# A nanobody against a Bacillota DUF3343 protein

The starting design was a 121-residue nanobody (VHH) directed at a DUF3343 domain-containing protein from a Bacillota bacterium. Every structure and outcome described here was computed, and none was measured. Residues are numbered sequentially along each chain, without an antibody numbering scheme.

Target sequence: MKRFLILFATTHDALRAEQHWPQTGYPGKLRPIPRVLSASCGLCLQTDLPEHCQPQTLLEQANLEWEQIVEVLGKEYCIRASKT

Starting nanobody: QVQLVESGGGLVQAGDSLRLSCAASGLTFSNYVMGWFRQAPGREREFVASISYGGIRIYGTDSVKGRFAISRDNAKNTMYLQMNSLKPEDTAVYYCAARREGSSISSYAYWGQGTQVTVSS

A model of the two together, with the target as the first chain:
């Protein structure tokens, strides 16, 4: 299982993602964005996915807006995708 | 007056290693996340890595992970980028940058002048 944080441009996008995430069949939970990733007290979606599963694909299939996809690797973070 | 001064760039062969340094002055180092960016000719500037005062590291997308390691020596107000297994596509000007702890990940307030890294095949 890999742990991802999905960052959003707005609180509305984050809330919509949490509402619809159960349709993916995977657990997902909003949490505060880690301080090292954001200046604001915004929300991100935390989800654990199997090795072959890509969060970008799930987001696109659910028609959910997103800004960044970050993988959590212990005390490190790796930016996997950014919407530009 | 805040100053960030990069050093350690140069011309090397593919497969070589380089260690970049960034000496910071005029700021309270403990209040800043330090970062490395790079820009190749004709390309947009690209995030490479950052490190918080407490040692939390963020790496940019994919190709530098596992080959590059960011570190900082808080006693010397210096940040480092260890670059291993260099490839021609790593050729770029490398910039040191600083943002305040808690700021937006894209809001770097201070920038160095850059150091050239050139990797020949």
């Amino acid at each position: 299982m890999k742990r991802f944080l999905i960052l959003f441009a707005t609180t509305h996008d984050a809330l919509r993602a949490e509402q619809h995430w159960p349709q993916t069949g995977y657990p997902g939970k909003l949490r505060p964005i880690p301080r090292v990733l954001s200046a604001s007290c915004g929300l991100c979606l935390q989800t654990d996915l199997p090795e072959h599963c890509q969060p970008q694909t799930l987001l696109e299939q659910a028609n959910l807006e997103w800004e960044q996809i970050v993988e959590v690797l212990g005390k490190e973070y790796c930016i996997r995708a950014s919407k530009t | 007056q805040v100053q960030l001064v990069e050093s350690g760039g140069g011309l090397v062969q593919a497969g070589d290693s380089l260690r970049l340094s960034c000496a910071a002055s005029g700021l309270t180092f403990s209040n800043y996340v330090m970062g490395w960016f790079r820009q190749a000719p004709g390309r947009e500037r690209e995030f490479v890595a950052s490190i918080s005062y407490g040692g939390i590291r963020i790496y940019g997308t994919d190709s530098v992970k596992g080959r590059f390691a960011i570190s900082r020596d808080n006693a010397k107000n210096t940040m480092y980028l260890q670059m291993n297994s260099l490839k021609p596509e790593d050729t770029a000007v490398y910039y040191c940058a600083a943002r305040r702890e808690g700021s937006s990940i894209s809001s770097y307030a201070y920038w160095g002048q850059g150091t050239q890294v050139t990797v020949s095949s």

The nanobody's CDR2 lay along a target strand, with the backbones of Arg57 and Tyr59 hydrogen-bonded to the target's Tyr77 and Ile79. Beside this pairing, the binder's Ile56, Ile58, Ile105 and framework Phe47 covered a hydrophobic patch formed by those strand residues and the helical Val36 and Leu37. In CDR3, Arg99 hydrogen-bonded to the backbone of target Val36, while Gly102 and Ser103 made backbone bonds to Ala39 in the adjoining target loop.

Each mutant was built on the best design available at that point, called the working design, and compared with it.

## Y59T, R99L and S103G

Modeling suggested that, upon the replacements Y59T, R99L and S103G, the binder lost much of its affinity. It could no longer be placed reliably on the target. Leucine cannot make the side-chain hydrogen bond of Arg99, and the other replacements altered residues whose backbones bonded to the target strand and loop. Any of them could have contributed.

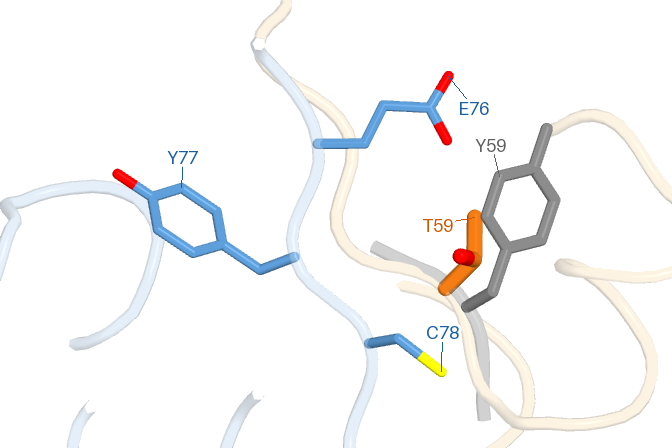
Y59T beside target Glu76, Tyr77 and Cys78, with the old side chain in gray, the new one in orange and the target's residues in blue. In every panel, a dashed line is a polar contact in that particular model; the text goes by what most predictions agree on, which may be fewer bonds.

## G102E

In terms of predicted binding, G102E was neither a gain nor a loss. The backbone bond from Gly102 to target Ala39 gave way to glancing contact with Arg35 and Ala39, and the glutamate formed no salt bridge to the arginine. That backbone bond was apparently dispensable here. The starting design was retained.

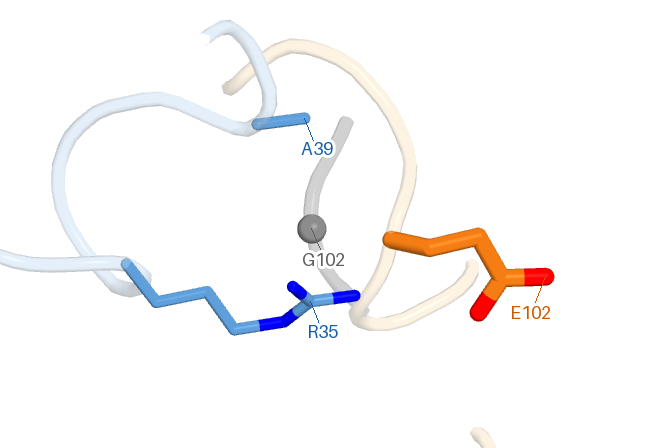
G102E near target Arg35 and Ala39.

## R57Y

The R57Y mutant was predicted to bind less strongly, and its position on the target was uncertain. Arg57 had rested against target Glu76 while its backbone paired with Tyr77. Tyrosine offers bulk but no positive charge, which may suit an acidic neighbor less well.

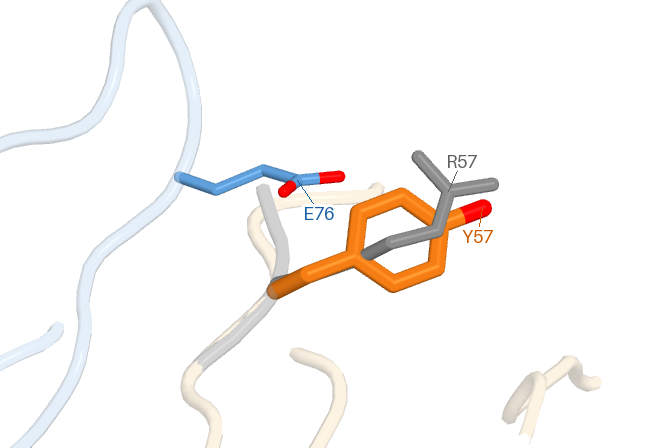
R57Y beside target Glu76.

## G102I and S103L

According to the model, G102I with S103L likely diminished binding severely. No dependable binding mode emerged. Both original residues had bonded through their backbones to target Ala39, and two bulky hydrophobic side chains may have hindered that close approach.

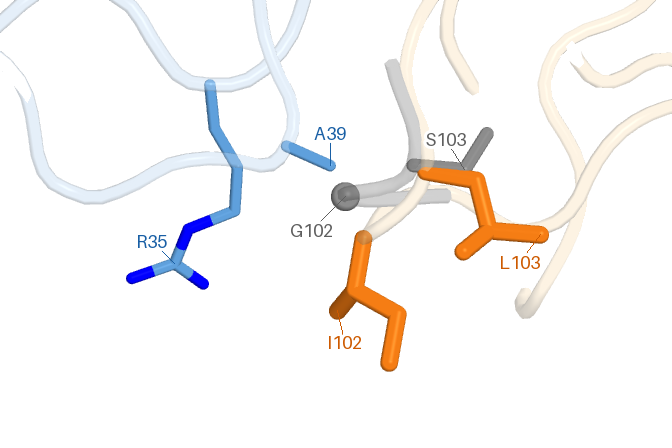
G102I and S103L near target Arg35 and Ala39.

## R57G

Modeling suggested that R57G cost the binder affinity, and it left the complex poorly defined. Glycine removed the side chain that had met target Glu76 and may have loosened the paired backbone. Since both a large and a minimal neutral residue fell short, the charge of arginine plausibly mattered.

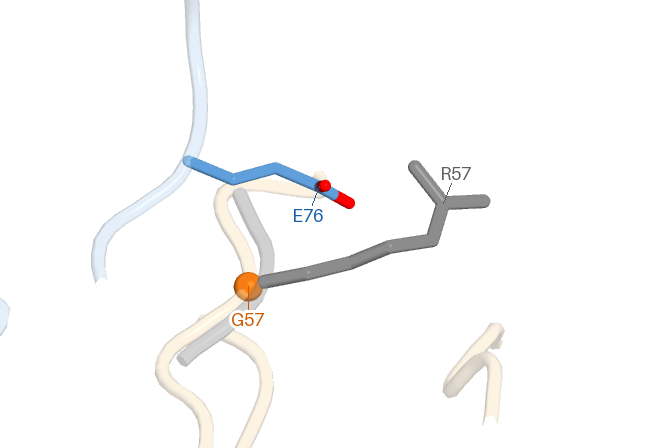
R57G beside target Glu76.

## I56L and S104R

For predicted binding, I56L with S104R was a long step backward. No well-defined complex was obtained. Ile56 had lain against target Val36 and Tyr77, whereas Ser104 had only grazed Ala39. Leucine lacks the β-branching of isoleucine and arginine adds bulk and charge, but their effects could not be separated.

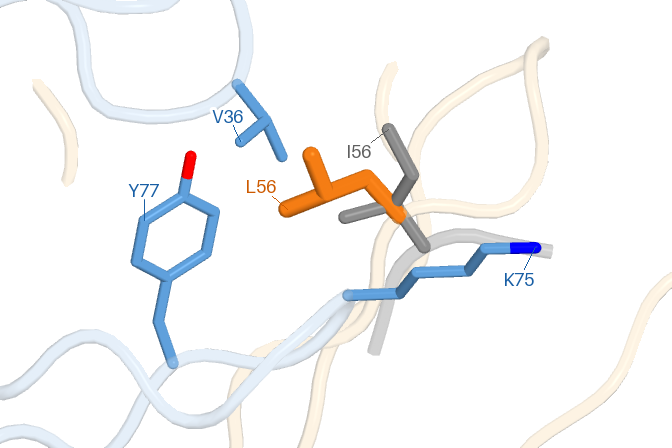
I56L among target Val36, Lys75 and Tyr77.

## S52A, I58D and G102T

The mutant carrying S52A, I58D and G102T was expected to bind far less strongly. It found no convincing position on the target. Ser52 had only brushed target Val36, and Gly102 had already tolerated glutamate. Suspicion therefore fell on Asp58, which put a charge where isoleucine had met the target's hydrophobic Val36, Leu37, Tyr77 and Ile79.

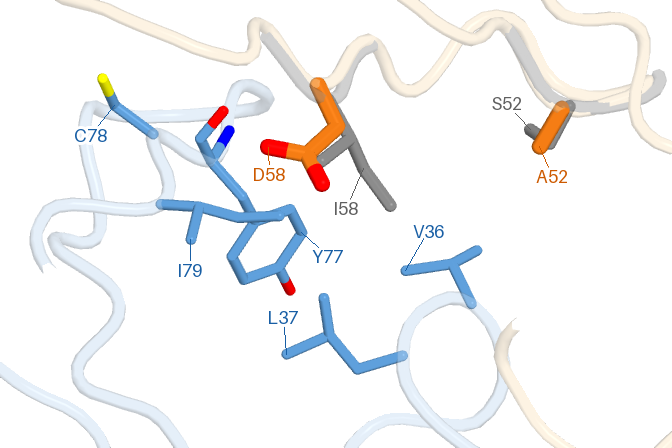
I58D and S52A, overlaid on the earlier design's pose, with target Val36, Leu37, Tyr77 and Ile79.

## I58S

From what the model indicated, I58S likely weakened binding greatly. This replacement alone left the nanobody without a reliable placement. Ile58 had bridged the target's helix and strand, and a small polar serine presumably could not cover the nonpolar surface between them.

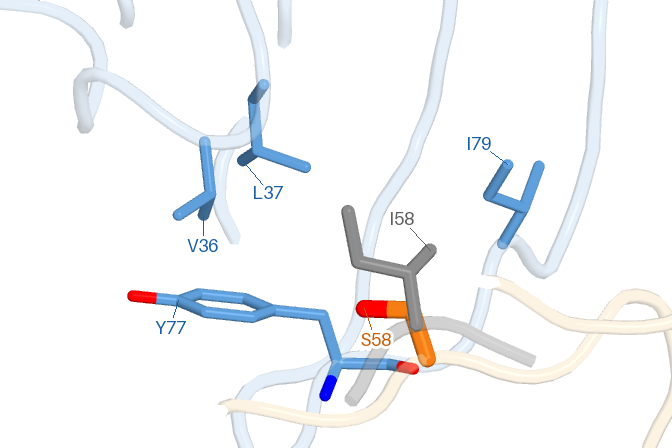
I58S, overlaid on the earlier design's pose, with target Val36, Leu37, Tyr77 and Ile79.

## I56V, S104K and I105L

Modeling suggested that, with I56V, S104K and I105L, the binder gained affinity. Val56 kept the contacts with target Val36 and Tyr77, and Leu105 reached Gln68 as well as Leu37. Lys104 had no persistent partner. Elsewhere, framework Lys65 settled against target Leu73 and formed a salt bridge with Glu76.

The hydrophobic contacts had thus been preserved and extended, although no single replacement could be credited. This mutant became the working design.

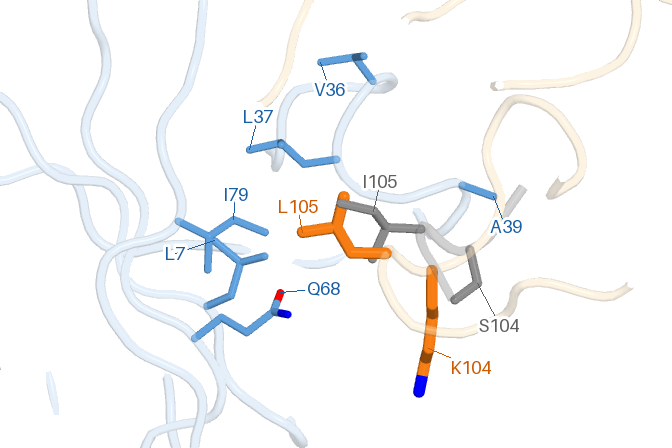
I105L and S104K, with target Leu37, Ala39, Gln68 and Ile79 among the residues drawn.

## S103P

In predicted binding, S103P was a step back from the working design. Ser103 had by then only skimmed target Leu37, Ser38 and Ala39, and proline made no lasting contact. The binder's Leu105 gained contacts with Ser38 and Ala39, but the salt bridge from Lys65 to target Glu76 disappeared. Proline's rigid backbone may have reshaped CDR3 and shifted the binder.

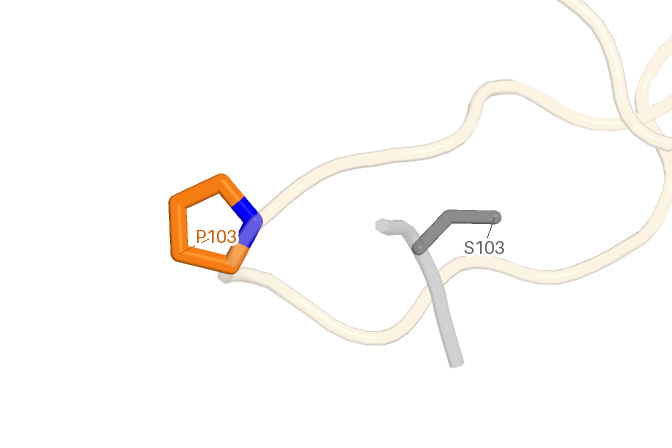
S103P, with the earlier binder overlaid on the new pose and no target residue near enough to be drawn.

## Y59N, G102W and L105W

The Y59N, G102W and L105W mutant was predicted to bind much more weakly. Its mode of binding was unresolved. Asparagine removed an aromatic ring from the paired strand, while tryptophans replaced the residues next to target Ala39 and Leu37. Crowding in CDR3 was one possible cause.

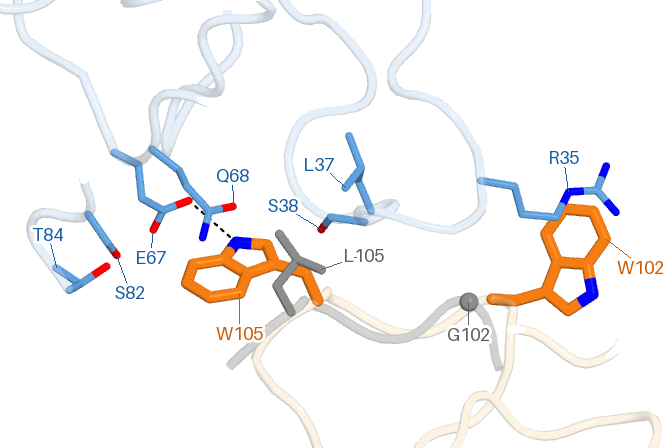
L105W and G102W, with target Arg35, Leu37, Ser38 and Gln68 among the residues drawn.

## I58L, R99V and L105G

According to the model, I58L, R99V and L105G together likely reduced binding. Leu58 still covered the hydrophobic patch. Val99 lost the hydrogen bond to target Val36, and Gly105 exchanged side-chain contact with Leu37 and Gln68 for backbone bonds to Ser38 and Ala39.

New salt bridges joined the binder's Arg57 to target Glu76 and its Glu101 to target Arg35. Such exposed ion pairs compete with water, and may not have repaid the lost hydrogen bond and packing.

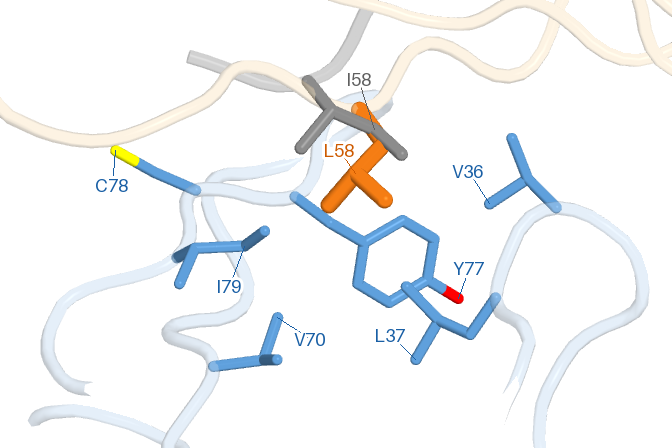
I58L among target Val36, Leu37, Val70, Tyr77 and Ile79.

## V56D, R57P and R99F

Modeling suggested a large loss of affinity upon V56D, R57P and R99F. The complex could not be modeled with assurance. Aspartate brought charge to a site facing target Val36 and Tyr77, proline lacked the amide hydrogen used in strand pairing, and phenylalanine could not hydrogen-bond to Val36. Each was a plausible liability.

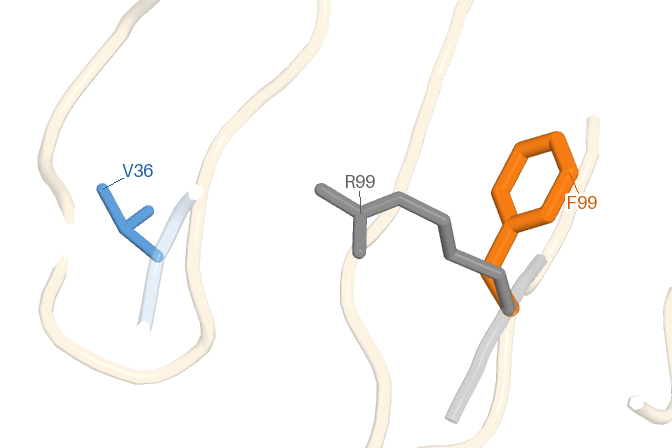
R99F, overlaid on the earlier design's pose, near target Val36.

## E101F and S106T

In terms of predicted binding, E101F with S106T improved on the working design. Glu101 had scarcely reached target Arg35, whereas Phe101 lay against both Arg35 and Val36. An aromatic ring can rest along an arginine side chain, and here it probably enlarged the buried surface at the helix.

Thr106 made slight contact with target Gln68, where serine had made no steady contact, and Lys104 now touched and hydrogen-bonded to target Ser40. Phenylalanine seemed the likelier contributor, but it was not tested alone. Both replacements entered the working design.

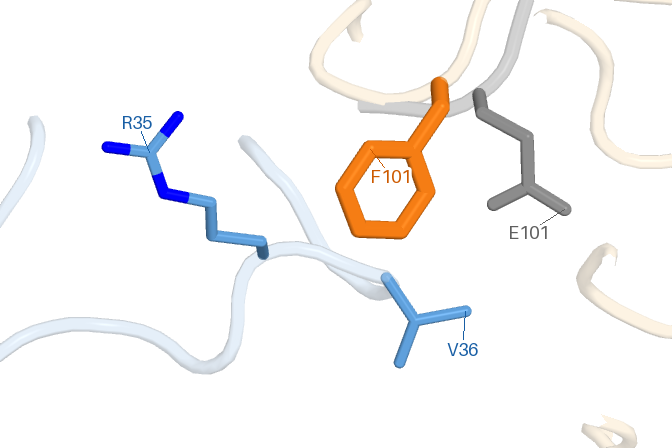
E101F beside target Arg35 and Val36.

## I58T and L105R

The mutant with I58T and L105R was expected to bind far less tightly. No trustworthy pose was found. Threonine kept the β-branch of Ile58 but brought a hydroxyl to the hydrophobic patch, and arginine put a charge where Leu105 had met target Leu37. Both changes likely made this surface harder to bury.

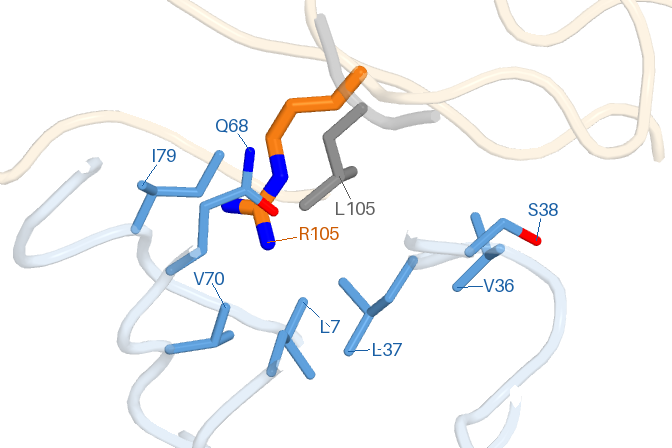
L105R, overlaid on the earlier design's pose, with target Leu37, Gln68, Val70 and Ile79 among the residues drawn.

## V56H and R57N

From what the model indicated, V56H with R57N likely impaired binding severely. The nanobody's placement became uncertain. Histidine set a larger, polar ring where valine had met target Val36 and Tyr77, and asparagine removed the positive charge beside Glu76, as earlier replacements of Arg57 had done.

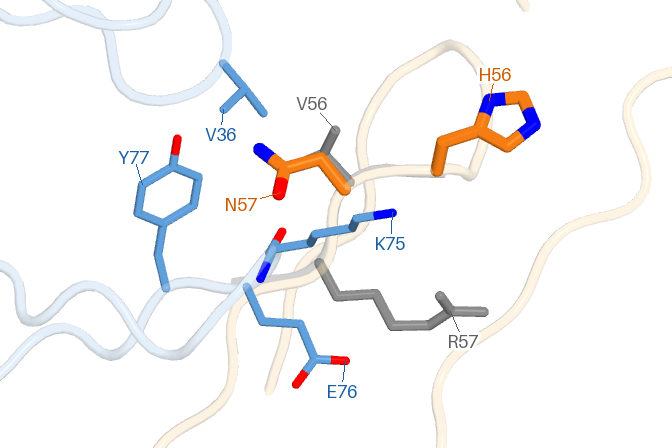
R57N and V56H, overlaid on the earlier design's pose, with target Val36, Lys75, Glu76 and Tyr77.

## Y59W

Modeling suggested that, upon Y59W, the binder gained affinity. Tryptophan preserved the backbone bonds to target Tyr77 and Ile79, and added contact with Glu76 and Cys78 and a hydrogen bond to Glu76. The broad indole, which carries its own hydrogen-bond donor, appeared well suited to this face of the strand.

In CDR3, Gly102 gained a backbone bond to target Arg35, while Lys104 ceased to lie against Ser40 and formed a salt bridge with Glu67. Y59W was carried into the working design.

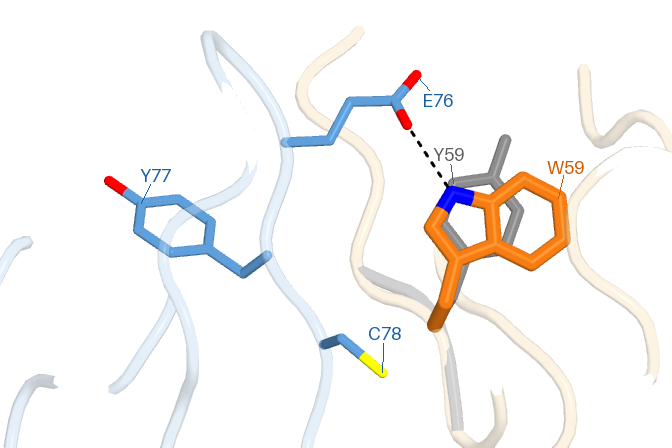
Y59W beside target Glu76, Tyr77 and Cys78.

## R57Y and I58F

For predicted binding, R57Y with I58F was a major step backward. Tyr57 kept the contact with target Glu76 and the backbone bond to Tyr77, but Phe58 no longer reached Ile79. The binder also lost the contact of Trp59 with Cys78 and the hydrogen bonds from Arg99 to Val36 and from Gly102 to Arg35. The larger ring at position 58 may have wedged the surfaces apart, although R57Y had already been unfavorable alone.

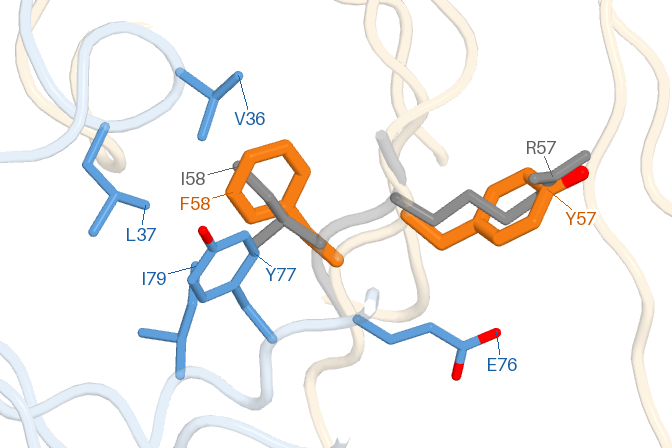
I58F and R57Y among target Val36, Leu37, Glu76, Tyr77 and Ile79.

## The resulting design

The best design carried I56V, Y59W, E101F, S104K, I105L and S106T. It was predicted to bind far better than the starting nanobody, with a confidently modeled interface.

Final sequence: QVQLVESGGGLVQAGDSLRLSCAASGLTFSNYVMGWFRQAPGREREFVASISYGGVRIWGTDSVKGRFAISRDNAKNTMYLQMNSLKPEDTAVYYCAARRFGSKLTSYAYWGQGTQVTVSS

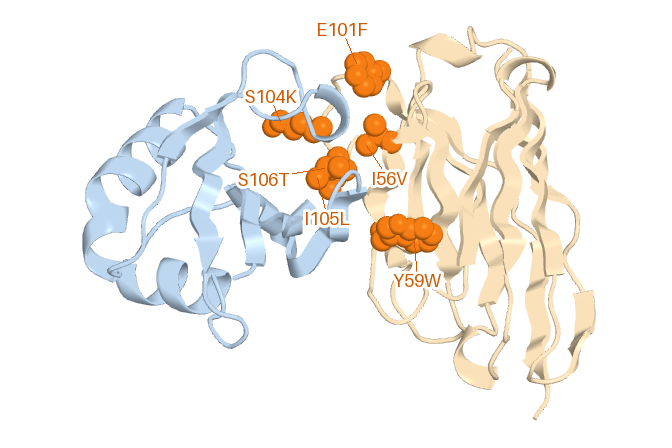
The whole final complex, with the target in pale blue, the binder in pale orange and the side chains that differ from the start as orange spheres.

## What the target asks of a binder

The predictions favored a CDR2 backbone paired with target Tyr77 and Ile79, next to aliphatic side chains covering the hydrophobic patch. Isoleucine at binder position 58 was central, flanked by valine at 56, leucine at 105 and Phe47. Arginine at 57 and tryptophan at 59 suited the region around target Glu76.

At the target helix, the favored design kept Arg99 bonded to the backbone of Val36 and placed phenylalanine at 101, though neither was tested in isolation. Peripheral salt bridges joined the binder's Asp62, Lys65 and Lys104 to the target's Arg80, Glu76 and Glu67, respectively.

The predictions argued most clearly against a small polar residue at 58, loss of Arg57 and proline at 103. With less certainty, because the changes came in combinations, they also disfavored polar or charged residues at 56 and 105, an aromatic ring at 58, and bulky hydrophobic residues at 102 and 103.